The target is a thioredoxin-like fold domain-containing protein from Alphaproteobacteria.

Target sequence: MKQTSKNTPLITRRAFVGAGAASAAFSILPTGALHADDMLENALSPRVIGNADAPIHVAEYYSMTCGHCADFHNNTYPKVKAKLIDEGIVRFELRPFPLDGLALRAHALVRAVPETKFFPLVKMLLAKQPVWARAADPVAELQKMARLAGIGTDEFNGIMQNRPLLEGIVNQRQKGIDQWRISSTPSFVVNDDSVLAGNMSYEEFAEALSAYGA

Starting nanobody, numbered sequentially along the chain: QVQLVESGGALVQPGGSLRLSCAASGFTDDILYMRWYRQAPGKEREWVAAIYSYTGSTTYEDSVKGRFTISRDDARNTVYLQMNSLKPEDTAVYYCAARLWDDAGGIILDFDYQHWGQGTQVTVSS

All structures and effects on binding described here come from computation rather than experiment.

## Step 1: W101E

W101E, in the binder's CDR3, is predicted to diminish binding relative to the starting design. Trp101 rests against Arg163, Leu166 and Glu167 on a target helix, whereas the glutamate variant cannot be placed reliably. The change probably sacrifices a broad nonpolar surface and brings a negative charge close to the target's Glu167.

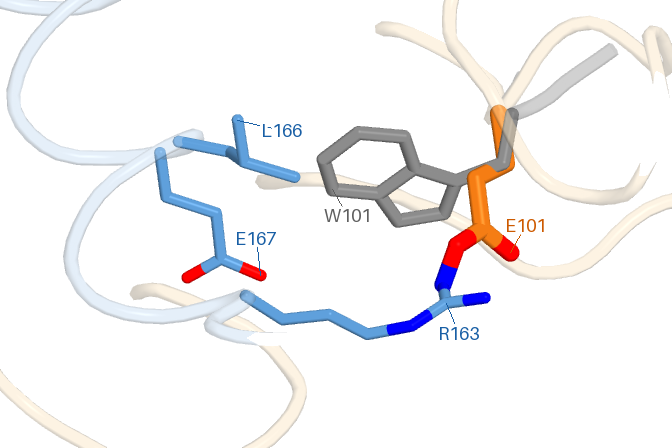
W101E, with the old side chain in gray, the new one in orange and target residues Arg163, Leu166 and Glu167 in blue. These views use one predicted model apiece and draw its polar contacts as dashes; the description keeps to bonds found in a majority of the models.

## Step 2: G106E

The CDR3 change G106E ranks lower than the starting design. Gly106 only grazes the target's Arg105. Although glutamate could in principle pair with that arginine, no dependable binding geometry emerges. The loop may need the small size or backbone freedom of glycine here.

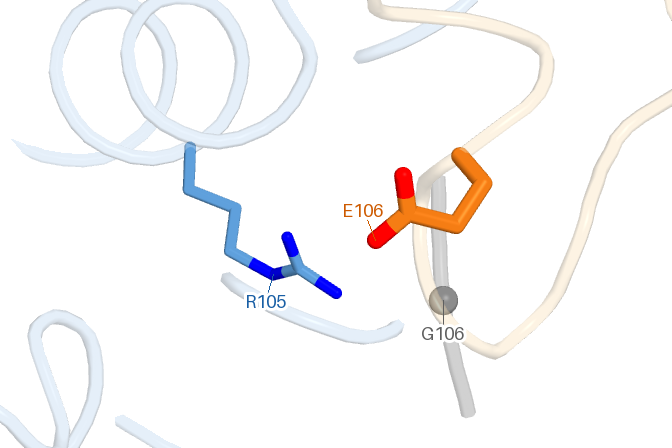
G106E beside target Arg105, with the variant superimposed on the earlier pose.

## Step 3: T59N/W101N/I107Y/F111R

Together, T59N/W101N/I107Y/F111R come out behind in the prediction. Beforehand, Thr59 in CDR2 just reaches target Asn171. In CDR3, Trp101 covers target Arg163, Leu166 and Glu167, Ile107 meets target Arg105, and Phe111 sits among target Pro98, Leu99, Asp100, Leu104, Val170 and Arg173. The variant's placement is uncertain. Making three hydrophobic positions more polar plausibly disrupts their packing, but no single change can be blamed.

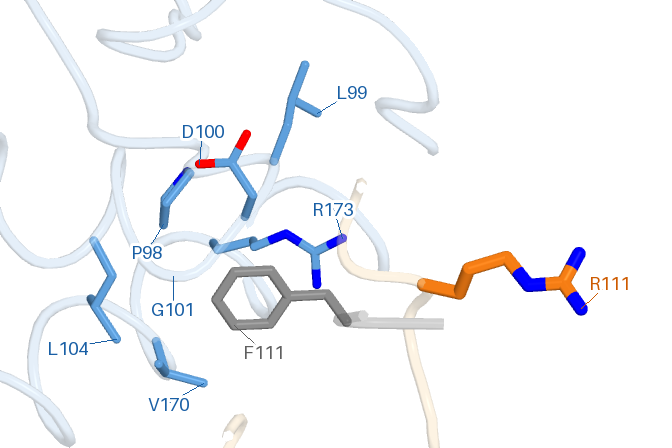
F111R among target residues including Pro98, Leu99, Leu104, Val170 and Arg173.

## Step 4: Y33I

In CDR1, Y33I is predicted to be deleterious, so the starting design remains the current lead. The binder's Tyr33 lies against target Val170, and with isoleucine the complex is not modelled with confidence. Hydrophobicity alone seems insufficient: a shorter, branched side chain may lack the reach of the aromatic ring.

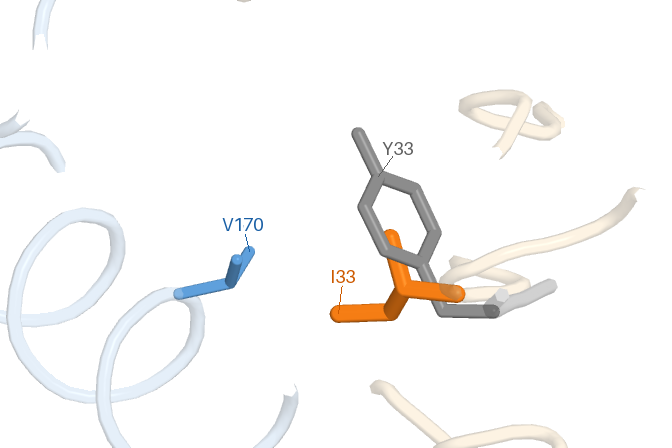
Y33I next to target Val170.

## Step 5: F111M

F111M, in CDR3, is predicted to boost binding greatly, and the variant becomes the current lead. Met111 keeps phenylalanine's contacts with target Pro98, Leu99, Asp100, Val170 and Arg173, gives up Leu104, and gains a main-chain hydrogen bond with the backbone of Leu99. Elsewhere, binder Leu32 loses its packing against target Glu167. Flexible methionine may fit between the target's loop and helix more easily than a rigid ring.

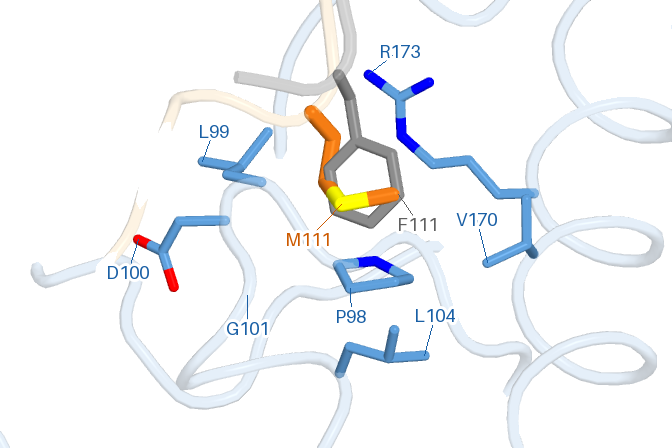
F111M with target Pro98 to Gly101, Leu104, Val170 and Arg173.

## Step 6: L32I

With L32I in CDR1, the design ranks far lower than the current lead. Leu32 makes only glancing contact with target Glu167 and Val170, yet the variant has no well-defined position on the target. Such light contacts do not explain so large an effect.

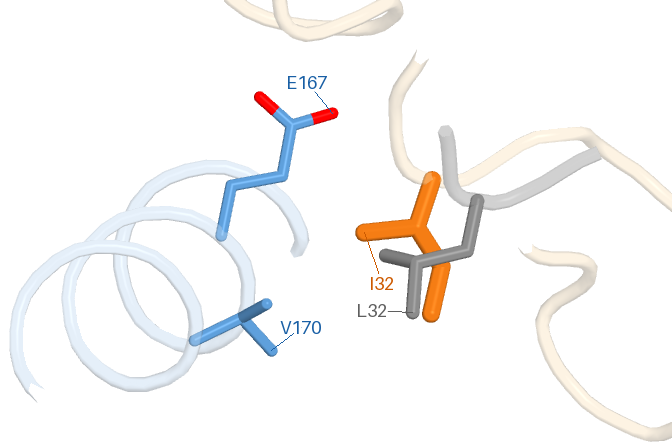
L32I near target Glu167 and Val170.

## Step 7: R99K

The CDR3 change R99K comes out ahead in the prediction and joins F111M in the current lead. Neither arginine nor lysine holds a persistent contact with the target. However, binder Leu32, Arg35 and Trp101 gain packing against target Val170, Gln174 and Leu104, respectively, while framework Trp47 loses target Gln174. The benefit therefore appears indirect, perhaps because lysine lets nearby loops settle differently while preserving the charge.

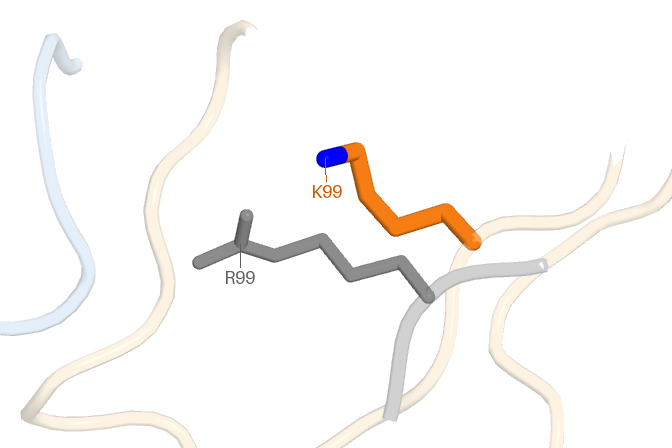
R99K, with no target residue near enough to be drawn.

## Step 8: G106D

G106D is predicted to diminish binding sharply and is not kept. The CDR3 glycine brushes target Gly101, Leu102 and Arg105, while aspartate brushes only Arg105, without a salt bridge. The binder shifts: its Leu32 and Tyr54 gain packing with target Glu167, and Tyr54 hydrogen-bonds to target Arg163. Meanwhile its Tyr52, Trp101 and Ile107 lose target Val170, Leu104 and Val139, respectively. Both acidic replacements thus fare poorly, which could reflect either the charge or the loss of glycine's flexibility.

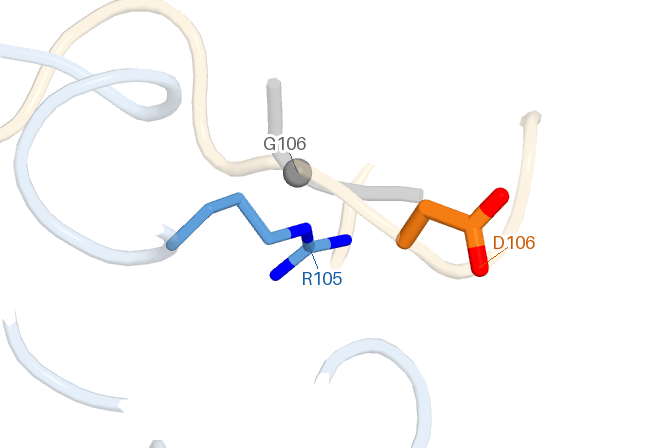
G106D beside target Arg105.

## Step 9: A104D

A104D, also in CDR3, falls far behind the current lead in the prediction. Neither side chain engages the target steadily, but the pose moves. Binder Trp101 trades target Leu104 for Glu167, binder Tyr52 leaves target Val170, and binder Ile107 loses a backbone hydrogen bond with target Gly101. In this sequence, aspartate may alter the shape of the loop.

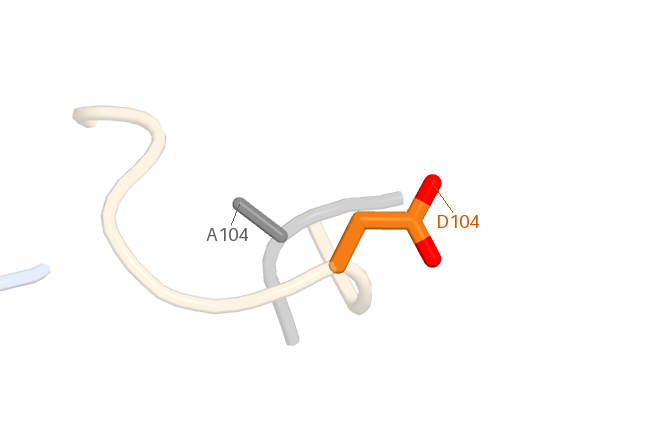
A104D, with no target residue within drawing range.

## Step 10: Y54G

The CDR2 change Y54G is predicted to be strongly deleterious. Glycine retains the backbone hydrogen bond to target Glu167 but cannot replace the ring's packing against target Arg163 and Pro164. As the binder moves, its Thr55 loses a hydrogen bond to Glu167, and its Tyr52 and Trp101 part from target Val170 and Leu104. New contacts from binder Leu32 and Ile107 apparently do not compensate, suggesting that the ring helps anchor CDR2.

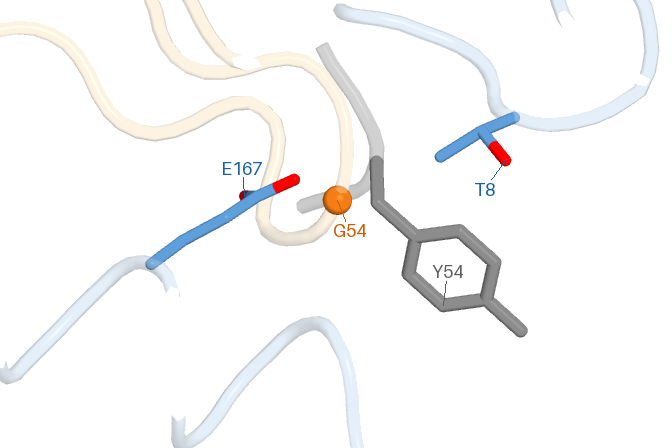
Y54G with target Thr8 and Glu167, the old binder superimposed on the new pose.

## Step 11: D112W

A much lower ranking follows D112W in CDR3. Asp112 forms a salt bridge with target Arg173, and the tryptophan variant yields no trustworthy arrangement of the complex. Losing the charge pair and adding a bulky ring beside the binder's Met111 could both contribute.

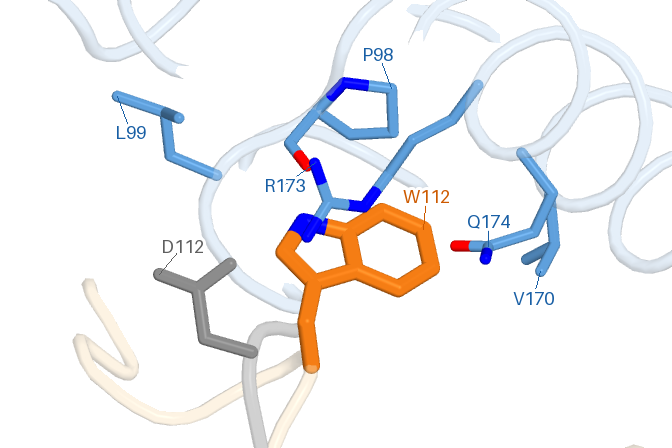
D112W overlaid on the earlier pose, with target Pro98, Leu99, Val170, Arg173 and Gln174.

## Step 12: L32I/S53Y/S57T/A104D

The combination L32I/S53Y/S57T/A104D, spanning all three CDRs, is predicted to be beneficial, and all four changes enter the current lead. Where Leu32 packed against target Val170, Ile32 only skims Val170 and Glu167. Binder residue 53 remains at the margin of target Glu167, and binder residues 57 and 104 have no lasting target contact before or after.

These contacts do not account for the gain, and no one change can be credited. L32I and A104D each ranked far lower alone, so their effects appear to depend on the surrounding sequence.

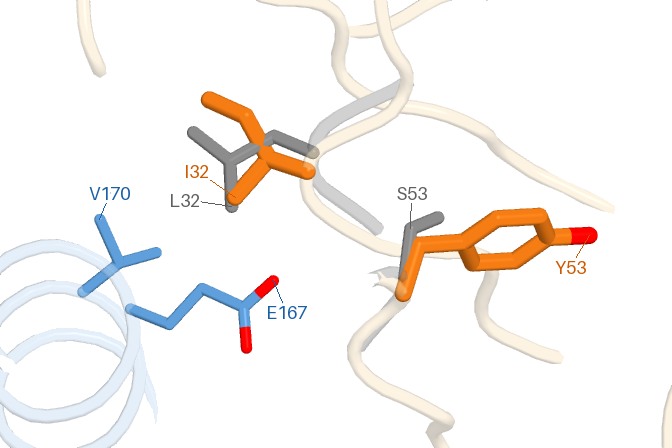
L32I and S53Y near target Glu167 and Val170.

## Step 13: I32L

The reversion I32L is predicted to be neutral, and the current lead keeps Ile32. Leucine restores packing with target Val170, while binder Tyr33 loses its contact with target Gln174. The two isomers seem interchangeable in this background, which suggests that the previous gain stems from one or more of the other three changes.

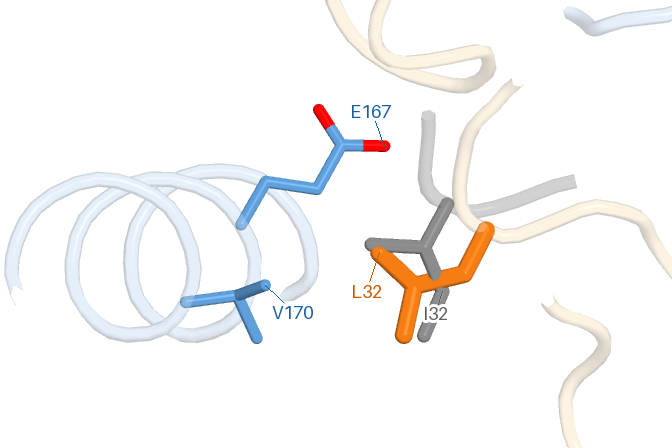
I32L beside target Glu167 and Val170.

## Step 14: Y54N

Y54N in CDR2 ranks far lower than the current lead. Asparagine hydrogen-bonds to target Asn171 but gives up tyrosine's packing with Arg163 and Pro164 and its backbone bond to Glu167. In the shifted pose, binder Tyr52 moves from target Glu167 and Val170 to Lys175, and binder Tyr33 exchanges Val170 for a hydrogen bond to target Gln174. As with glycine, the likely problem is the missing ring that holds CDR2 in register along the helix.

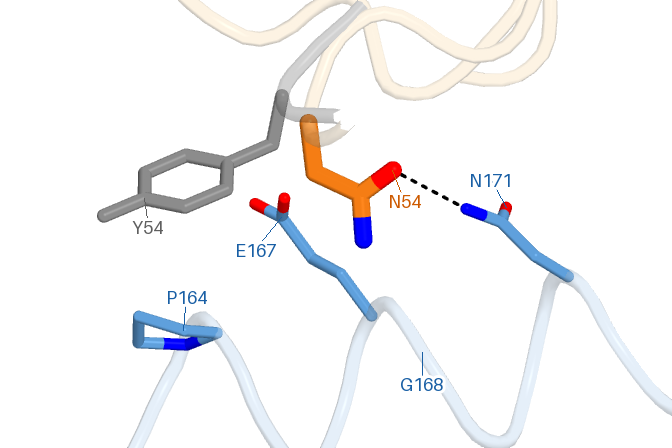
Y54N with target Pro164, Glu167, Gly168 and Asn171, the old binder overlaid on the new pose.

## Step 15: Y52L

Y52L, in CDR2, comes out about level in the prediction and is not adopted. Leucine still contacts target Glu167 and Asn171, but lacks tyrosine's packing with Val170 and its hydrogen bond to Asn171. The binder repositions, with its Tyr33 and Arg35 gaining hydrogen bonds to target Gln174 and Asn171, while CDR3 loses contacts with target Leu102, Leu104 and Val139. These gains and losses may roughly cancel.

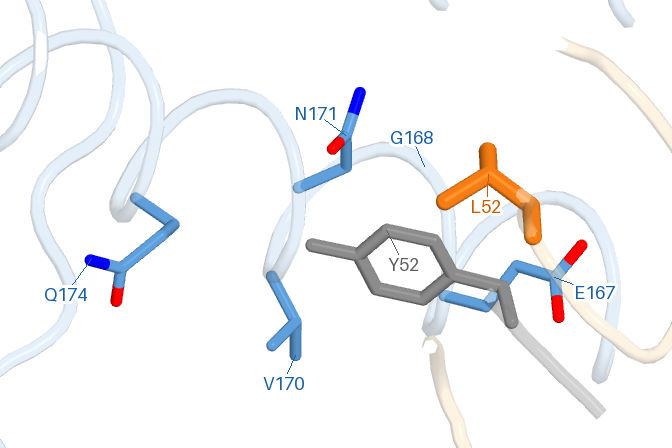
Y52L among target Glu167, Gly168, Val170, Asn171 and Gln174.

## Step 16: Y52H/G56N/L109R/M111D

Y52H/G56N/L109R/M111D is predicted to diminish binding severely. In the current lead's CDR2, Tyr52 lies on the target helix and Gly56 has no stable target contact. In CDR3, Leu109 and Met111 make backbone hydrogen bonds with target Gly101 and Leu99. The variant cannot be positioned with confidence. An aspartate in methionine's partly nonpolar site, near target Asp100, is a plausible liability, although the four effects cannot be separated.

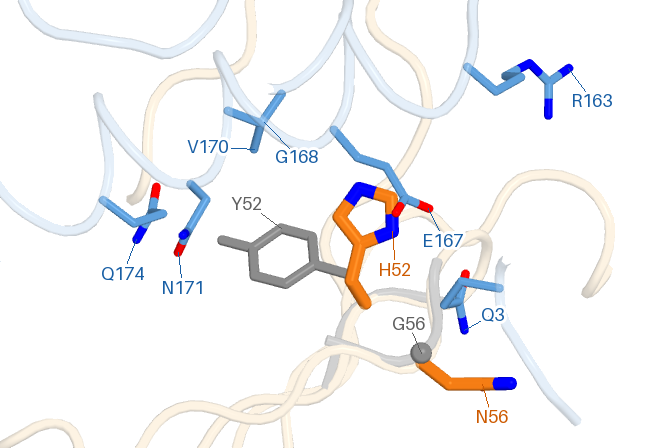
Y52H and G56N superimposed on the earlier pose, with target residues including Arg163, Glu167, Val170 and Asn171.

## Step 17: M111F

Restoring the CDR3 phenylalanine through M111F puts the design behind in the prediction, so methionine stays. Phe111 matches all of methionine's contacts, including the backbone hydrogen bonds to target Leu99 and Arg173, and adds target Leu104. However, binder Ile107 loses its backbone bond with target Leu102 and its packing with target Val139. Methionine is thus preferred in two backgrounds, perhaps because of how the surrounding loop fits rather than the Leu99 bond itself.

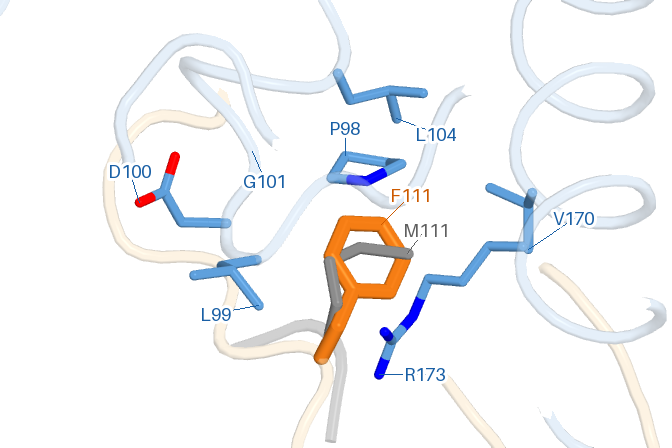
M111F with target Pro98 to Gly101, Leu104, Val170 and Arg173.

## Step 18: Y52F

For Y52F in CDR2, the predicted effect is neutral, and tyrosine is retained. Phenylalanine preserves the packing against target Glu167, Val170 and Asn171, losing only the hydrogen bond to Asn171. The tyrosine hydroxyl therefore appears to contribute little.

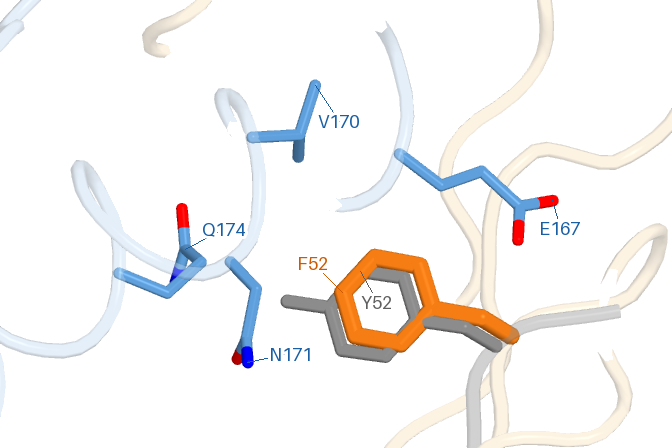
Y52F beside target Glu167, Val170, Asn171 and Gln174.

## Final design

The best design is the one from step 12, which carries L32I/S53Y/S57T/R99K/A104D/F111M. It ranks far higher than the starting nanobody, and its interface is predicted with confidence.

Final sequence: QVQLVESGGALVQPGGSLRLSCAASGFTDDIIYMRWYRQAPGKEREWVAAIYYYTGTTTYEDSVKGRFTISRDDARNTVYLQMNSLKPEDTAVYYCAAKLWDDDGGIILDMDYQHWGQGTQVTVSS

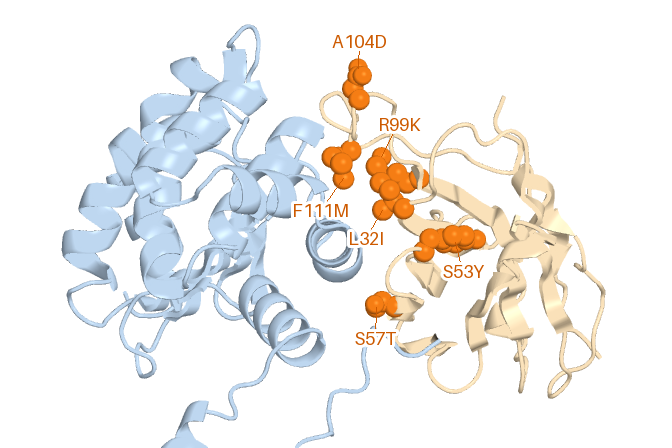
The final complex, with the target in pale blue, the binder in pale orange and side chains that differ from the start as orange spheres.

## What the predictions favor

The predictions favor a binder that covers the target's helical face from Arg163 to Asp178 while CDR3 forms backbone hydrogen bonds with target Leu99, Gly101 and Leu102. Binder position 111 prefers flexible, nonpolar methionine to phenylalanine, and the adjacent Asp112 supplies a negative charge for target Arg173. Aromatic side chains are favored at binder Tyr33, Tyr54 and Trp101, which cover target Val170, Pro164 and Leu166, respectively, along with neighboring residues. Binder position 52 accepts tyrosine, phenylalanine or leucine. Salt bridges from binder Asp30 and Arg35 to target Arg163 and Asp178 flank the site, although no step tests them.

The changes to avoid are acidic residues at binder positions 101 and 106, small replacements for Tyr54, isoleucine at 33 and tryptophan at 112. Binder positions with little direct contact also matter: lysine is favored over arginine at 99, while Ile32 and Asp104 are predicted to be deleterious singly but tolerated together alongside Tyr53 and Thr57.